Biochemist: The target is a thioredoxin-like fold domain-containing protein from Gammaproteobacteria: MQVQLLVTHTDFCIHNLERELDNVGIQYQIDYIEDNPKQVNAYHIRHSPNIFIQGKLIFRYQPSPAELKILLEKESLYQG

The starting antibody Fv, with heavy (HC) and light (LC) chains each numbered sequentially, is: VH: QVQLVQSGAEVKKPGASVKVSCKASGFTFTDEERHWVRQAPGQRLEWMGWIGLDYDFIIYDAKFQGRVTITRDTSASTAYMELSSLRSEDTAVYYCARQSEGYGEIDVWGQGTLVTVSS VL: DIVMTQSPDSLAVSLGERATINCKSSQSLYSPSFQKNFVAWYQQKPGQPPKLLIYWASNRESGVPDRFSGSGSGTDFTLTISSLQAEDVAVYYCKQHYDPNTFGGGTKVEIK

Modelled complex:
Amino acid sequence: MQVQLLVTHTDFCIHNLERELDNVGIQYQIDYIEDNPKQVNAYHIRHSPNIFIQGKLIFRYQPSPAELKILLEKESLYQG
Amino acid sequence: QVQLVQSGAEVKKPGASVKVSCKASGFTFTDEERHWVRQAPGQRLEWMGWIGLDYDFIIYDAKFQGRVTITRDTSASTAYMELSSLRSEDTAVYYCARQSEGYGEIDVWGQGTLVTVSS
Amino acid sequence: DIVMTQSPDSLAVSLGERATINCKSSQSLYSPSFQKNFVAWYQQKPGQPPKLLIYWASNRESGVPDRFSGSGSGTDFTLTISSLQAEDVAVYYCKQHYDPNTFGGGTKVEIK
């Protein structure tokens, strides 16, 4: 499952999301809003964080524990 | 300026269904998360469910599981909530709401739709 | 399911005085992974939809006067209005969004 975190350089809270993804073994890529103007314009990105799965924008905000649980369940289905 | 405009008040009989619409305006794109929340007269707010940016991301409160269906028409920037097997206890104002970017809290609410269930 | 219990049910406060509203959750709303408490506070005036005041327990939403503040962690949370104004007469709700979403019962604030 391809996971992209699109964030600002100044979003210091993403370290905890990264730790959560690392702990469950989900591979992810970090890209910066400042460096990706085409993606930013295409998806009207105005805030950080943003989480894309398989090229689809799924979260435009810090997901709650319940929402992250759903993401992990979908990861299991892809691997199954 | 972001606005959510809901369909008008409805009067229903027990056993019927109701479908409330929620159209977004003032956005530069059409796909958005939607919450549905209701409030019976003089009662607390009750969260009913949420539809995310992808249809695979739907969560219903257990109280409404099996009776509520939340859908979206992306081309019309409109979300829908359908509640089936209506009872008098379902008389309430039904709100749609948007989830904020960044911190993920409900920050924009529709005007509310009164649904009255009476025999 | 996470239960949110507010106290008091109603509160009468003189203009310019402090109003304090409490909210207790049935389980911790603190996420160590996010280092946040997943709690918000809403204001609702008669005939109007709710309005967001506070998110992540203590962060003030844009445009909300600084007399509104939130505090607490884990299971115990407080909304404080430091100097009550006439326009602050409303019902106030706490809400968790840790799993998935639950509102408290509300606290009606009136002028004494």

Structural biologist: Every structure and binding outcome here comes from a computed prediction of the interface, not from measurement.

Biochemist: The first candidate changes HC aspartate 54 to lysine, HC glutamine 99 to glycine, LC phenylalanine 34 to lysine and LC tyrosine 98 to phenylalanine. How does it fare?

Structural biologist: It comes out behind in the prediction, with no reliable placement on the target. Originally, HC Asp54 forms a salt bridge with target Lys56, HC Gln99 rests on target Tyr61, and the two LC rings meet target Leu17, Gln62 and Pro65. Reversing the charge beside Lys56 may hurt, but the four effects cannot be separated. The starting design remains the parent sequence.

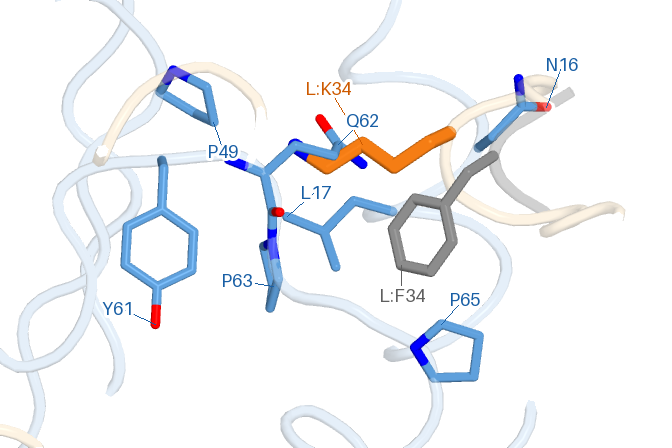
LC phenylalanine 34 to lysine, laid onto the parent's pose, with the old side chain gray, the new one orange and target residues, including Leu17 and Gln62, blue. In every panel, a dashed line is a polar contact in that particular model; some don't hold up in repeat predictions, and the text doesn't count them.

Biochemist: What about HC tryptophan 50 to tyrosine, in CDR-H2?

Structural biologist: This comes out ahead and becomes the parent sequence. Tryptophan simply lies against target Glu67, whereas tyrosine hydrogen-bonds to both Glu67 and Tyr61. Its hydroxyl seems to suit these polar partners well enough to offset lost contacts with target Ile58 and Lys74.

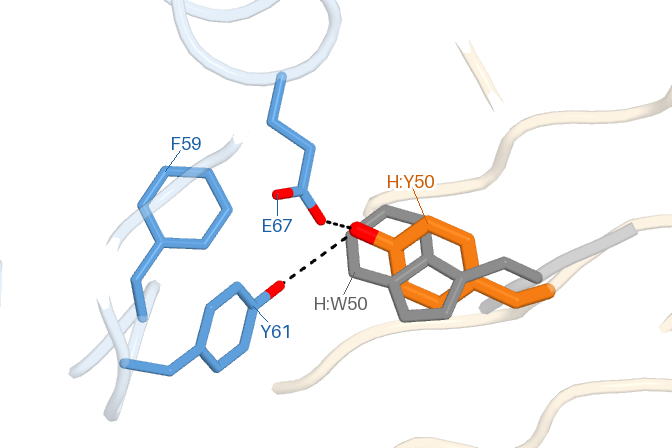
HC tryptophan 50 to tyrosine, beside target Phe59, Tyr61 and Glu67.

Biochemist: And HC glutamate 101 to aspartate, in CDR-H3?

Structural biologist: The prediction is about level, so the parent sequence stays. Glutamate forms salt bridges with target Arg46 and Arg60. The shorter aspartate keeps only the Arg46 bridge but still sits against target His47 and Arg60, so either acid appears acceptable.

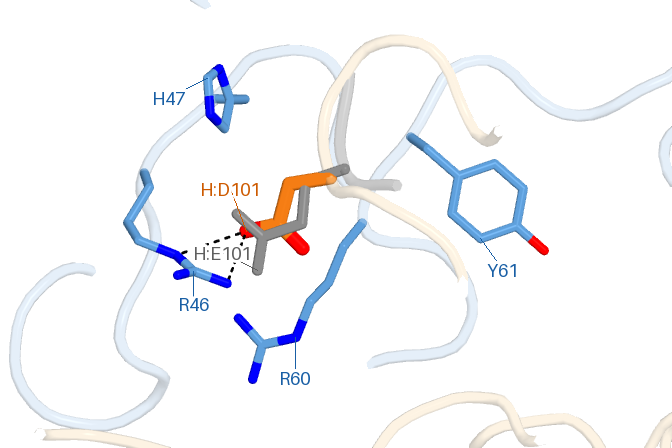
HC glutamate 101 to aspartate, with target Arg46, His47 and Arg60.

Biochemist: Next door, what does HC glycine 102 to valine do?

Structural biologist: It falls behind, without a dependable bound structure. The glycine backbone hydrogen-bonds to the backbones of target Arg60 and Gln62. Such a close approach probably leaves little room for a branched side chain.

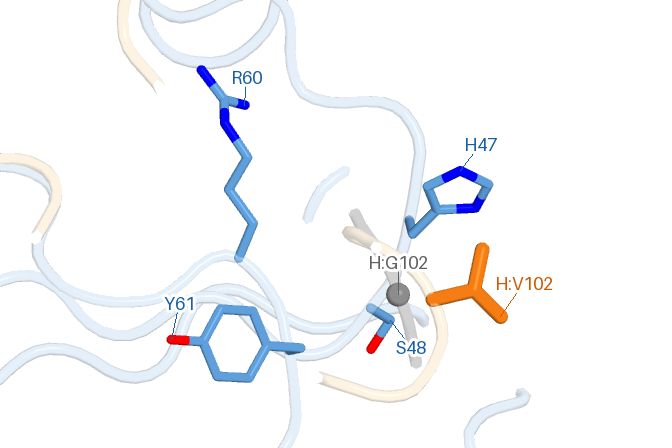
HC glycine 102 to valine, near target His47, Ser48, Arg60 and Tyr61.

Biochemist: Suppose HC glycine 102 to methionine comes with LC tyrosine 98 to lysine, in CDR-L3?

Structural biologist: That candidate lands far behind, and its placement is uncertain. Methionine may crowd the same backbone pairing, while lysine removes the ring lying against target Pro65. Either could contribute.

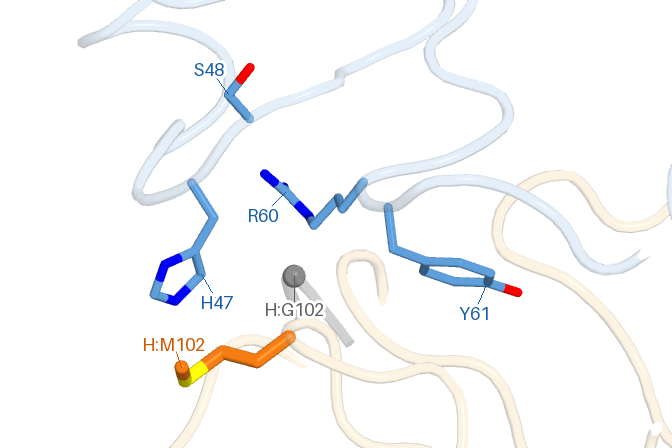
HC glycine 102 to methionine, near target His47, Ser48, Arg60 and Tyr61.

Biochemist: How about HC threonine 30 to aspartate, in CDR-H1, with LC tyrosine 98 to asparagine?

Structural biologist: The pair comes out behind. Neither residue at HC 30 touches the target steadily, and LC Asn98 preserves both the contact with target Pro65 and the backbone bond to Ala66. Nearby, LC Asp99 leaves Ala66, but other contacts are gained, so the cause is unclear.

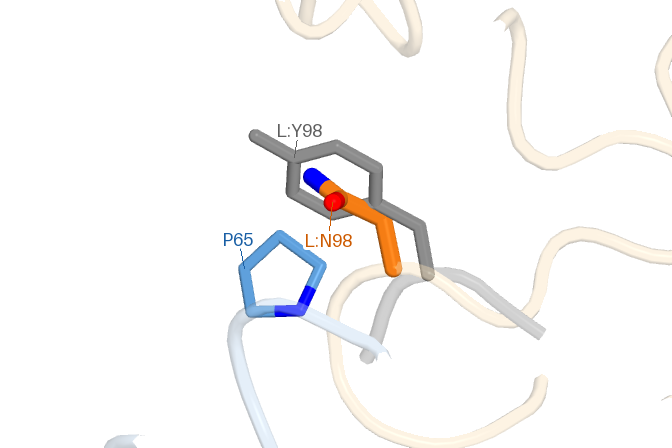
LC tyrosine 98 to asparagine, beside target Pro65.

Biochemist: What happens with HC aspartate 54 to arginine, in CDR-H2, plus LC phenylalanine 38 to methionine, in CDR-L1?

Structural biologist: The prediction puts it far behind and offers no trustworthy complex. In the parent sequence, HC Asp54 only grazes target Lys56, Leu57 and Ile58, while LC Phe38 covers target Ser64 and Pro65. A positive charge near Lys56 and the loss of a flat ring against proline are both plausible costs.

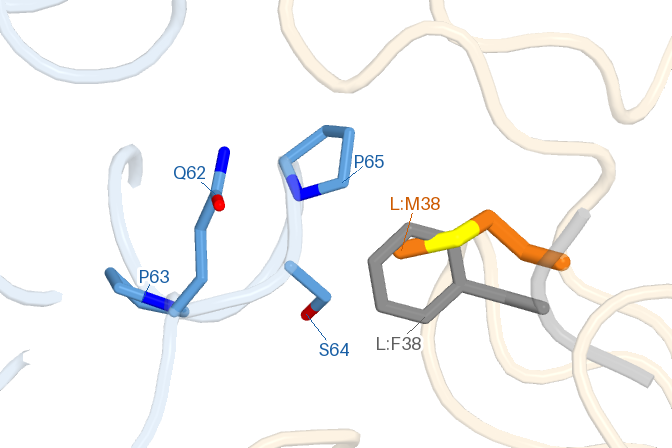
LC phenylalanine 38 to methionine, alongside target Gln62 through Pro65.

Biochemist: And HC aspartate 54 to phenylalanine alone?

Structural biologist: It comes out behind. The ring makes fuller contact with target Lys56 and Ile58 than aspartate does, although HC Leu53 loses target Arg60. I infer that a small acid suits this spot beside a lysine better than hydrophobic bulk.

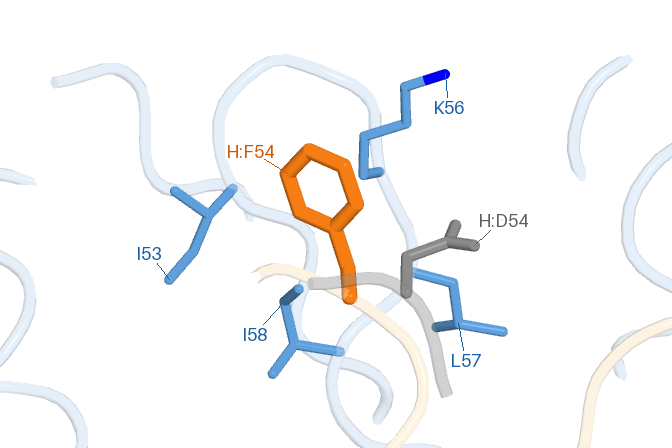
HC aspartate 54 to phenylalanine, with target Ile53, Lys56, Leu57 and Ile58.

Biochemist: What comes of HC phenylalanine 57 to asparagine with LC lysine 36 to aspartate?

Structural biologist: This candidate is far behind, with no settled binding arrangement. HC Phe57, in CDR-H2, lies against target Phe59, Glu67 and Ile70, whereas LC Lys36 merely brushes target Cys13. Putting a polar amide on a largely hydrophobic patch is a likely cost, though the charge reversal may also matter.

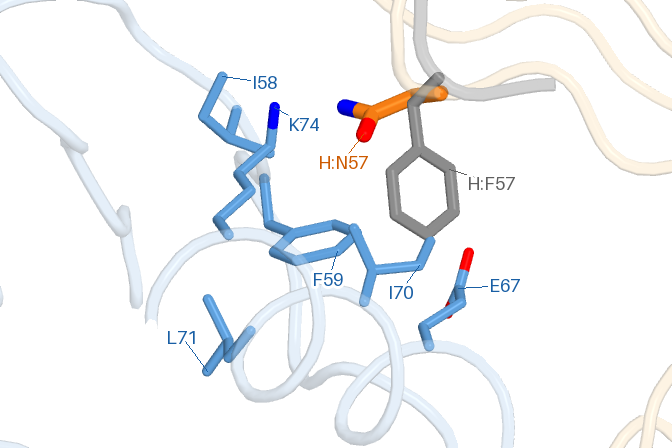
HC phenylalanine 57 to asparagine, near target Ile58, Phe59, Ile70 and Leu71.

Biochemist: In CDR-L1, how do LC phenylalanine 34 to lysine and LC glutamine 35 to lysine fare together?

Structural biologist: They come out far behind, and the model cannot place the antibody reliably. In the parent sequence, LC Phe34 contacts target Leu17, Gln62, Pro63 and Leu68, and LC Gln35 hydrogen-bonds to target Asn16. Replacing both with adjacent positive charges may unsettle the loop, but that does not show what either lysine does alone.

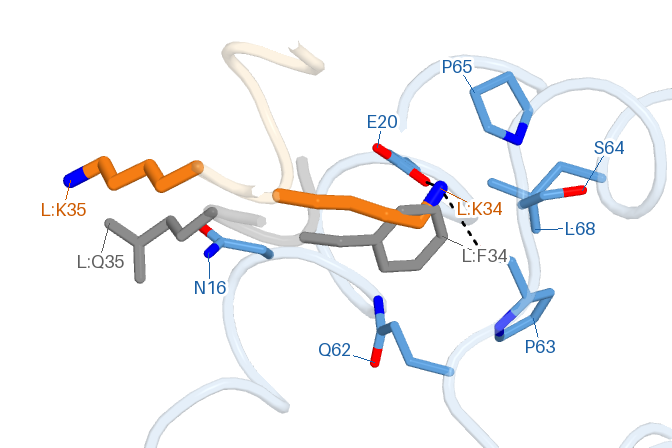
LC phenylalanine 34 to lysine and glutamine 35 to lysine, near target Asn16, Glu20 and Gln62.

Biochemist: Take four HC changes: glutamate 33 to glutamine, leucine 53 to tyrosine, glutamine 99 to isoleucine and glutamate 101 to aspartate. What is predicted?

Structural biologist: The candidate comes out ahead, and all four enter the parent sequence. In CDR-H1, Gln33 keeps its predecessor's contact with target Tyr61 and adds a hydrogen bond. In CDR-H3, Ile99 gives up a hydrogen bond to that tyrosine but stays against it. HC Tyr53 keeps target Leu57 and loses Arg60, while HC Asp101 bridges only to target Arg46.

Meanwhile, HC Asp54 and Tyr55 gain backbone hydrogen bonds with Leu57, on a target strand. That pairing may help, but no single change can take the credit.

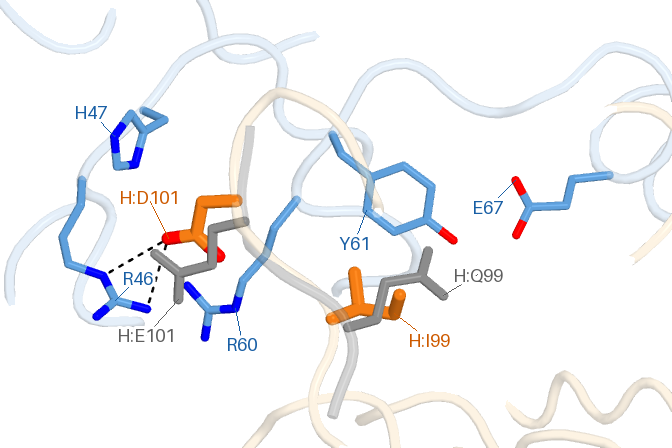
HC glutamate 101 to aspartate and glutamine 99 to isoleucine, with target Arg46, Arg60 and Tyr61.

Biochemist: What does LC phenylalanine 38 to tyrosine do?

Structural biologist: It runs roughly even and is not carried forward. The ring keeps target Ser64 but loses Pro65, and some polar contacts disappear elsewhere, including a salt bridge from HC Glu32 to target Arg46. The hydroxyl alone brings no evident advantage.

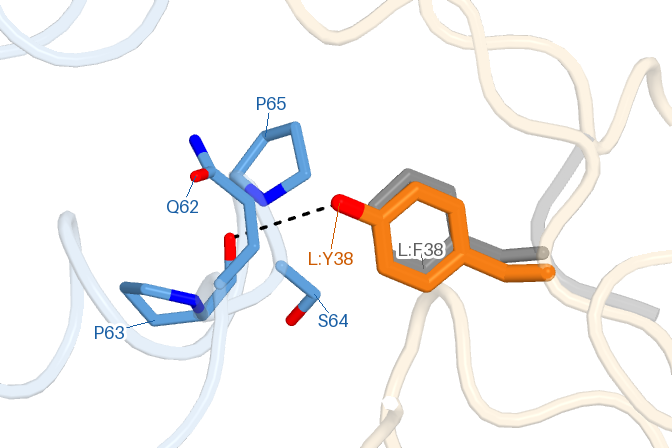
LC phenylalanine 38 to tyrosine, alongside target Gln62 through Pro65.

Biochemist: And HC phenylalanine 57 to leucine?

Structural biologist: About level, leaving the parent sequence as it is. Phenylalanine here reaches target Ile58, Phe59, Ile70, Leu71 and Lys74, while leucine reaches only Ile58 and Phe59. Hydrophobic character may matter more than the ring's full reach.

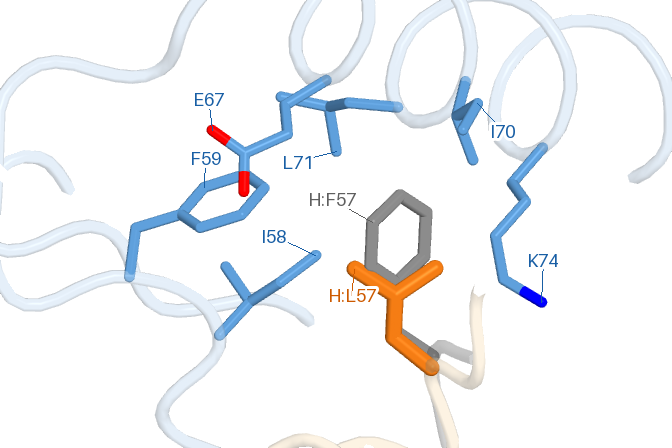
HC phenylalanine 57 to leucine, near target Ile58, Phe59, Ile70 and Leu71.

Biochemist: What about LC phenylalanine 34 to lysine together with LC phenylalanine 38 to tyrosine?

Structural biologist: That pair comes out far ahead in the prediction and joins the parent sequence. LC Phe34 spreads over target Asn16, Leu17, Glu20, Gln62, Pro65 and Leu68, whereas the lysine lies against Cys13 and Gln62, with no salt bridge. LC Tyr38 trades target Pro65 for Pro63, keeps Ser64 and hydrogen-bonds to the Gln62 backbone. HC Asp101 also gains a salt bridge to target Arg60.

Since Tyr38 alone is level, Lys34 makes the difference in this setting. Perhaps the flexible lysine lets the tyrosine reach the target backbone. Both earlier candidates with Lys34 fall behind, so its value seems to depend on the surrounding residues.

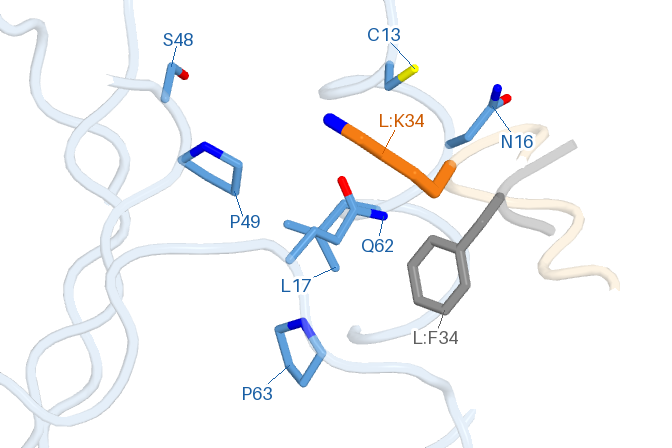
LC phenylalanine 34 to lysine, with target Cys13, Asn16, Leu17 and Gln62.

Biochemist: In the same loop, how does LC serine 31 to phenylalanine fare?

Structural biologist: It comes out behind. Serine hardly reaches target Pro65, while phenylalanine contacts Glu20, Ser64 and Pro65. However, LC Ser33 loses target Asn16, LC Tyr38 loses target Pro63, and LC Tyr98 loses its backbone bond to target Ser64. The added bulk appears to displace useful neighbors.

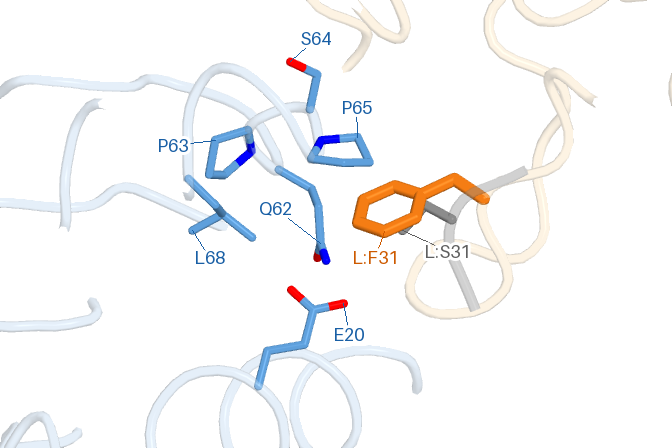
LC serine 31 to phenylalanine, near target Glu20, Ser64 and Pro65.

Biochemist: What follows from HC threonine 30 to asparagine with HC aspartate 101 to tyrosine?

Structural biologist: The candidate drops far behind. HC Thr30 hydrogen-bonds to target Arg60 in this parent sequence, and asparagine makes no lasting contact. HC Tyr101 lies along target Ile45, Arg46, His47 and Arg60 and adds hydrogen bonds, including one to target Asn50, but the salt bridges to both arginines are gone. Extra contact probably cannot replace charge pairing, though the two changes are not separated.

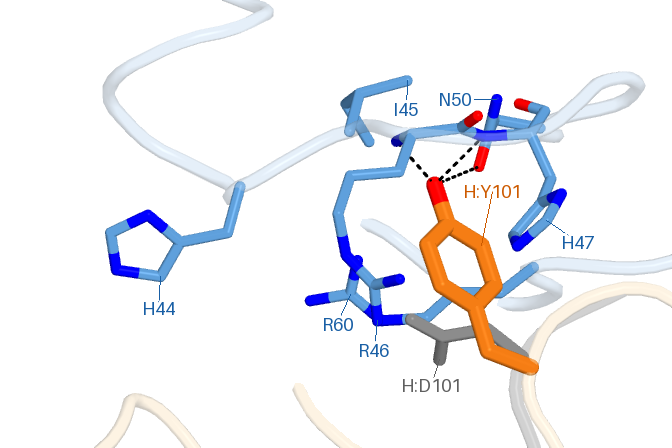
HC aspartate 101 to tyrosine, with target Arg46, His47, Asn50 and Arg60.

Biochemist: And HC aspartate 54 to phenylalanine, HC tyrosine 55 to leucine, HC aspartate 56 to phenylalanine and LC proline 32 to histidine?

Structural biologist: Together they come out far behind. HC Phe54 keeps target Lys56 but lacks aspartate's hydrogen bonds to target Tyr43 and Leu57. HC Tyr55 lies on target Ile53, Lys56 and Ile58 and bonds to Leu57 and Glu75, none of which leucine maintains. HC Phe56 newly reaches target Ile58 and Lys74, while either residue at LC 32 only skims target Asn16. Losing the polar network of CDR-H2 is the likeliest explanation.

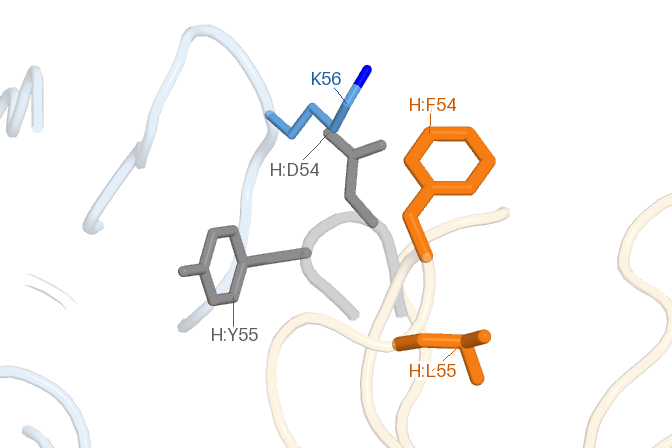
HC aspartate 54 to phenylalanine and tyrosine 55 to leucine near target Lys56, with the old binder laid onto the new pose.

Biochemist: Which design is best overall?

Structural biologist: The one carrying HC Gln33, Tyr50, Tyr53, Ile99 and Asp101 with LC Lys34 and Tyr38. It comes out far ahead of the start, with a confidently predicted interface: VH: QVQLVQSGAEVKKPGASVKVSCKASGFTFTDEQRHWVRQAPGQRLEWMGYIGYDYDFIIYDAKFQGRVTITRDTSASTAYMELSSLRSEDTAVYYCARISDGYGEIDVWGQGTLVTVSS VL: DIVMTQSPDSLAVSLGERATINCKSSQSLYSPSKQKNYVAWYQQKPGQPPKLLIYWASNRESGVPDRFSGSGSGTDFTLTISSLQAEDVAVYYCKQHYDPNTFGGGTKVEIK

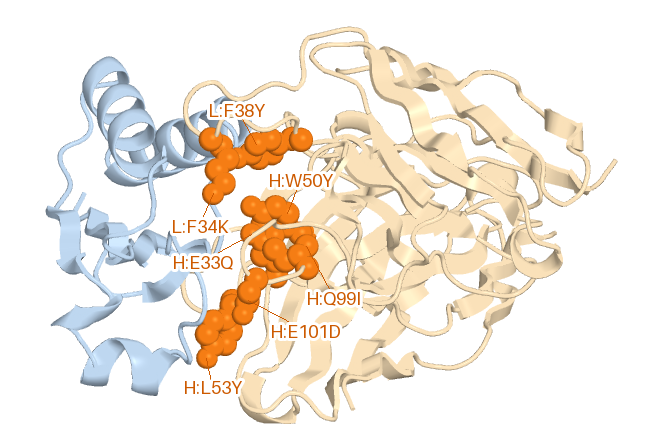
The whole final complex, with the target pale blue, the binder pale orange and side chains that differ from the start as orange spheres.

Biochemist: So what does this target want from a binder?

Structural biologist: The predictions favor an acid at HC 101, facing target Arg46 and Arg60, and glycine at HC 102 for close backbone pairing. HC Thr30 and Glu32 also engage Arg60. Around target Tyr61 and Glu67, they favor hydrogen-bonding groups such as HC Gln33 and Tyr50, with Ile99 supplying nonpolar contact.

Along the target strand carrying Leu57, the favored arrangement has a small acid at HC 54, tyrosine at HC 55 and a hydrophobic residue, phenylalanine or leucine, at HC 57. Against target Gln62 through Ala66, it has LC Lys34 and Tyr38 together, supported by LC Tyr98.

The predictions argue against bulk at HC 102, HC 54 or LC 31. Less certainly, because those changes come in combinations, they disfavor a positive charge at HC 54, a polar residue at HC 57, losing the acid at HC 101, replacing LC Tyr98, and adjacent lysines at LC 34 and 35. Overall, they favor matched charges and backbone hydrogen bonds over large rings that add contact at their neighbors' expense.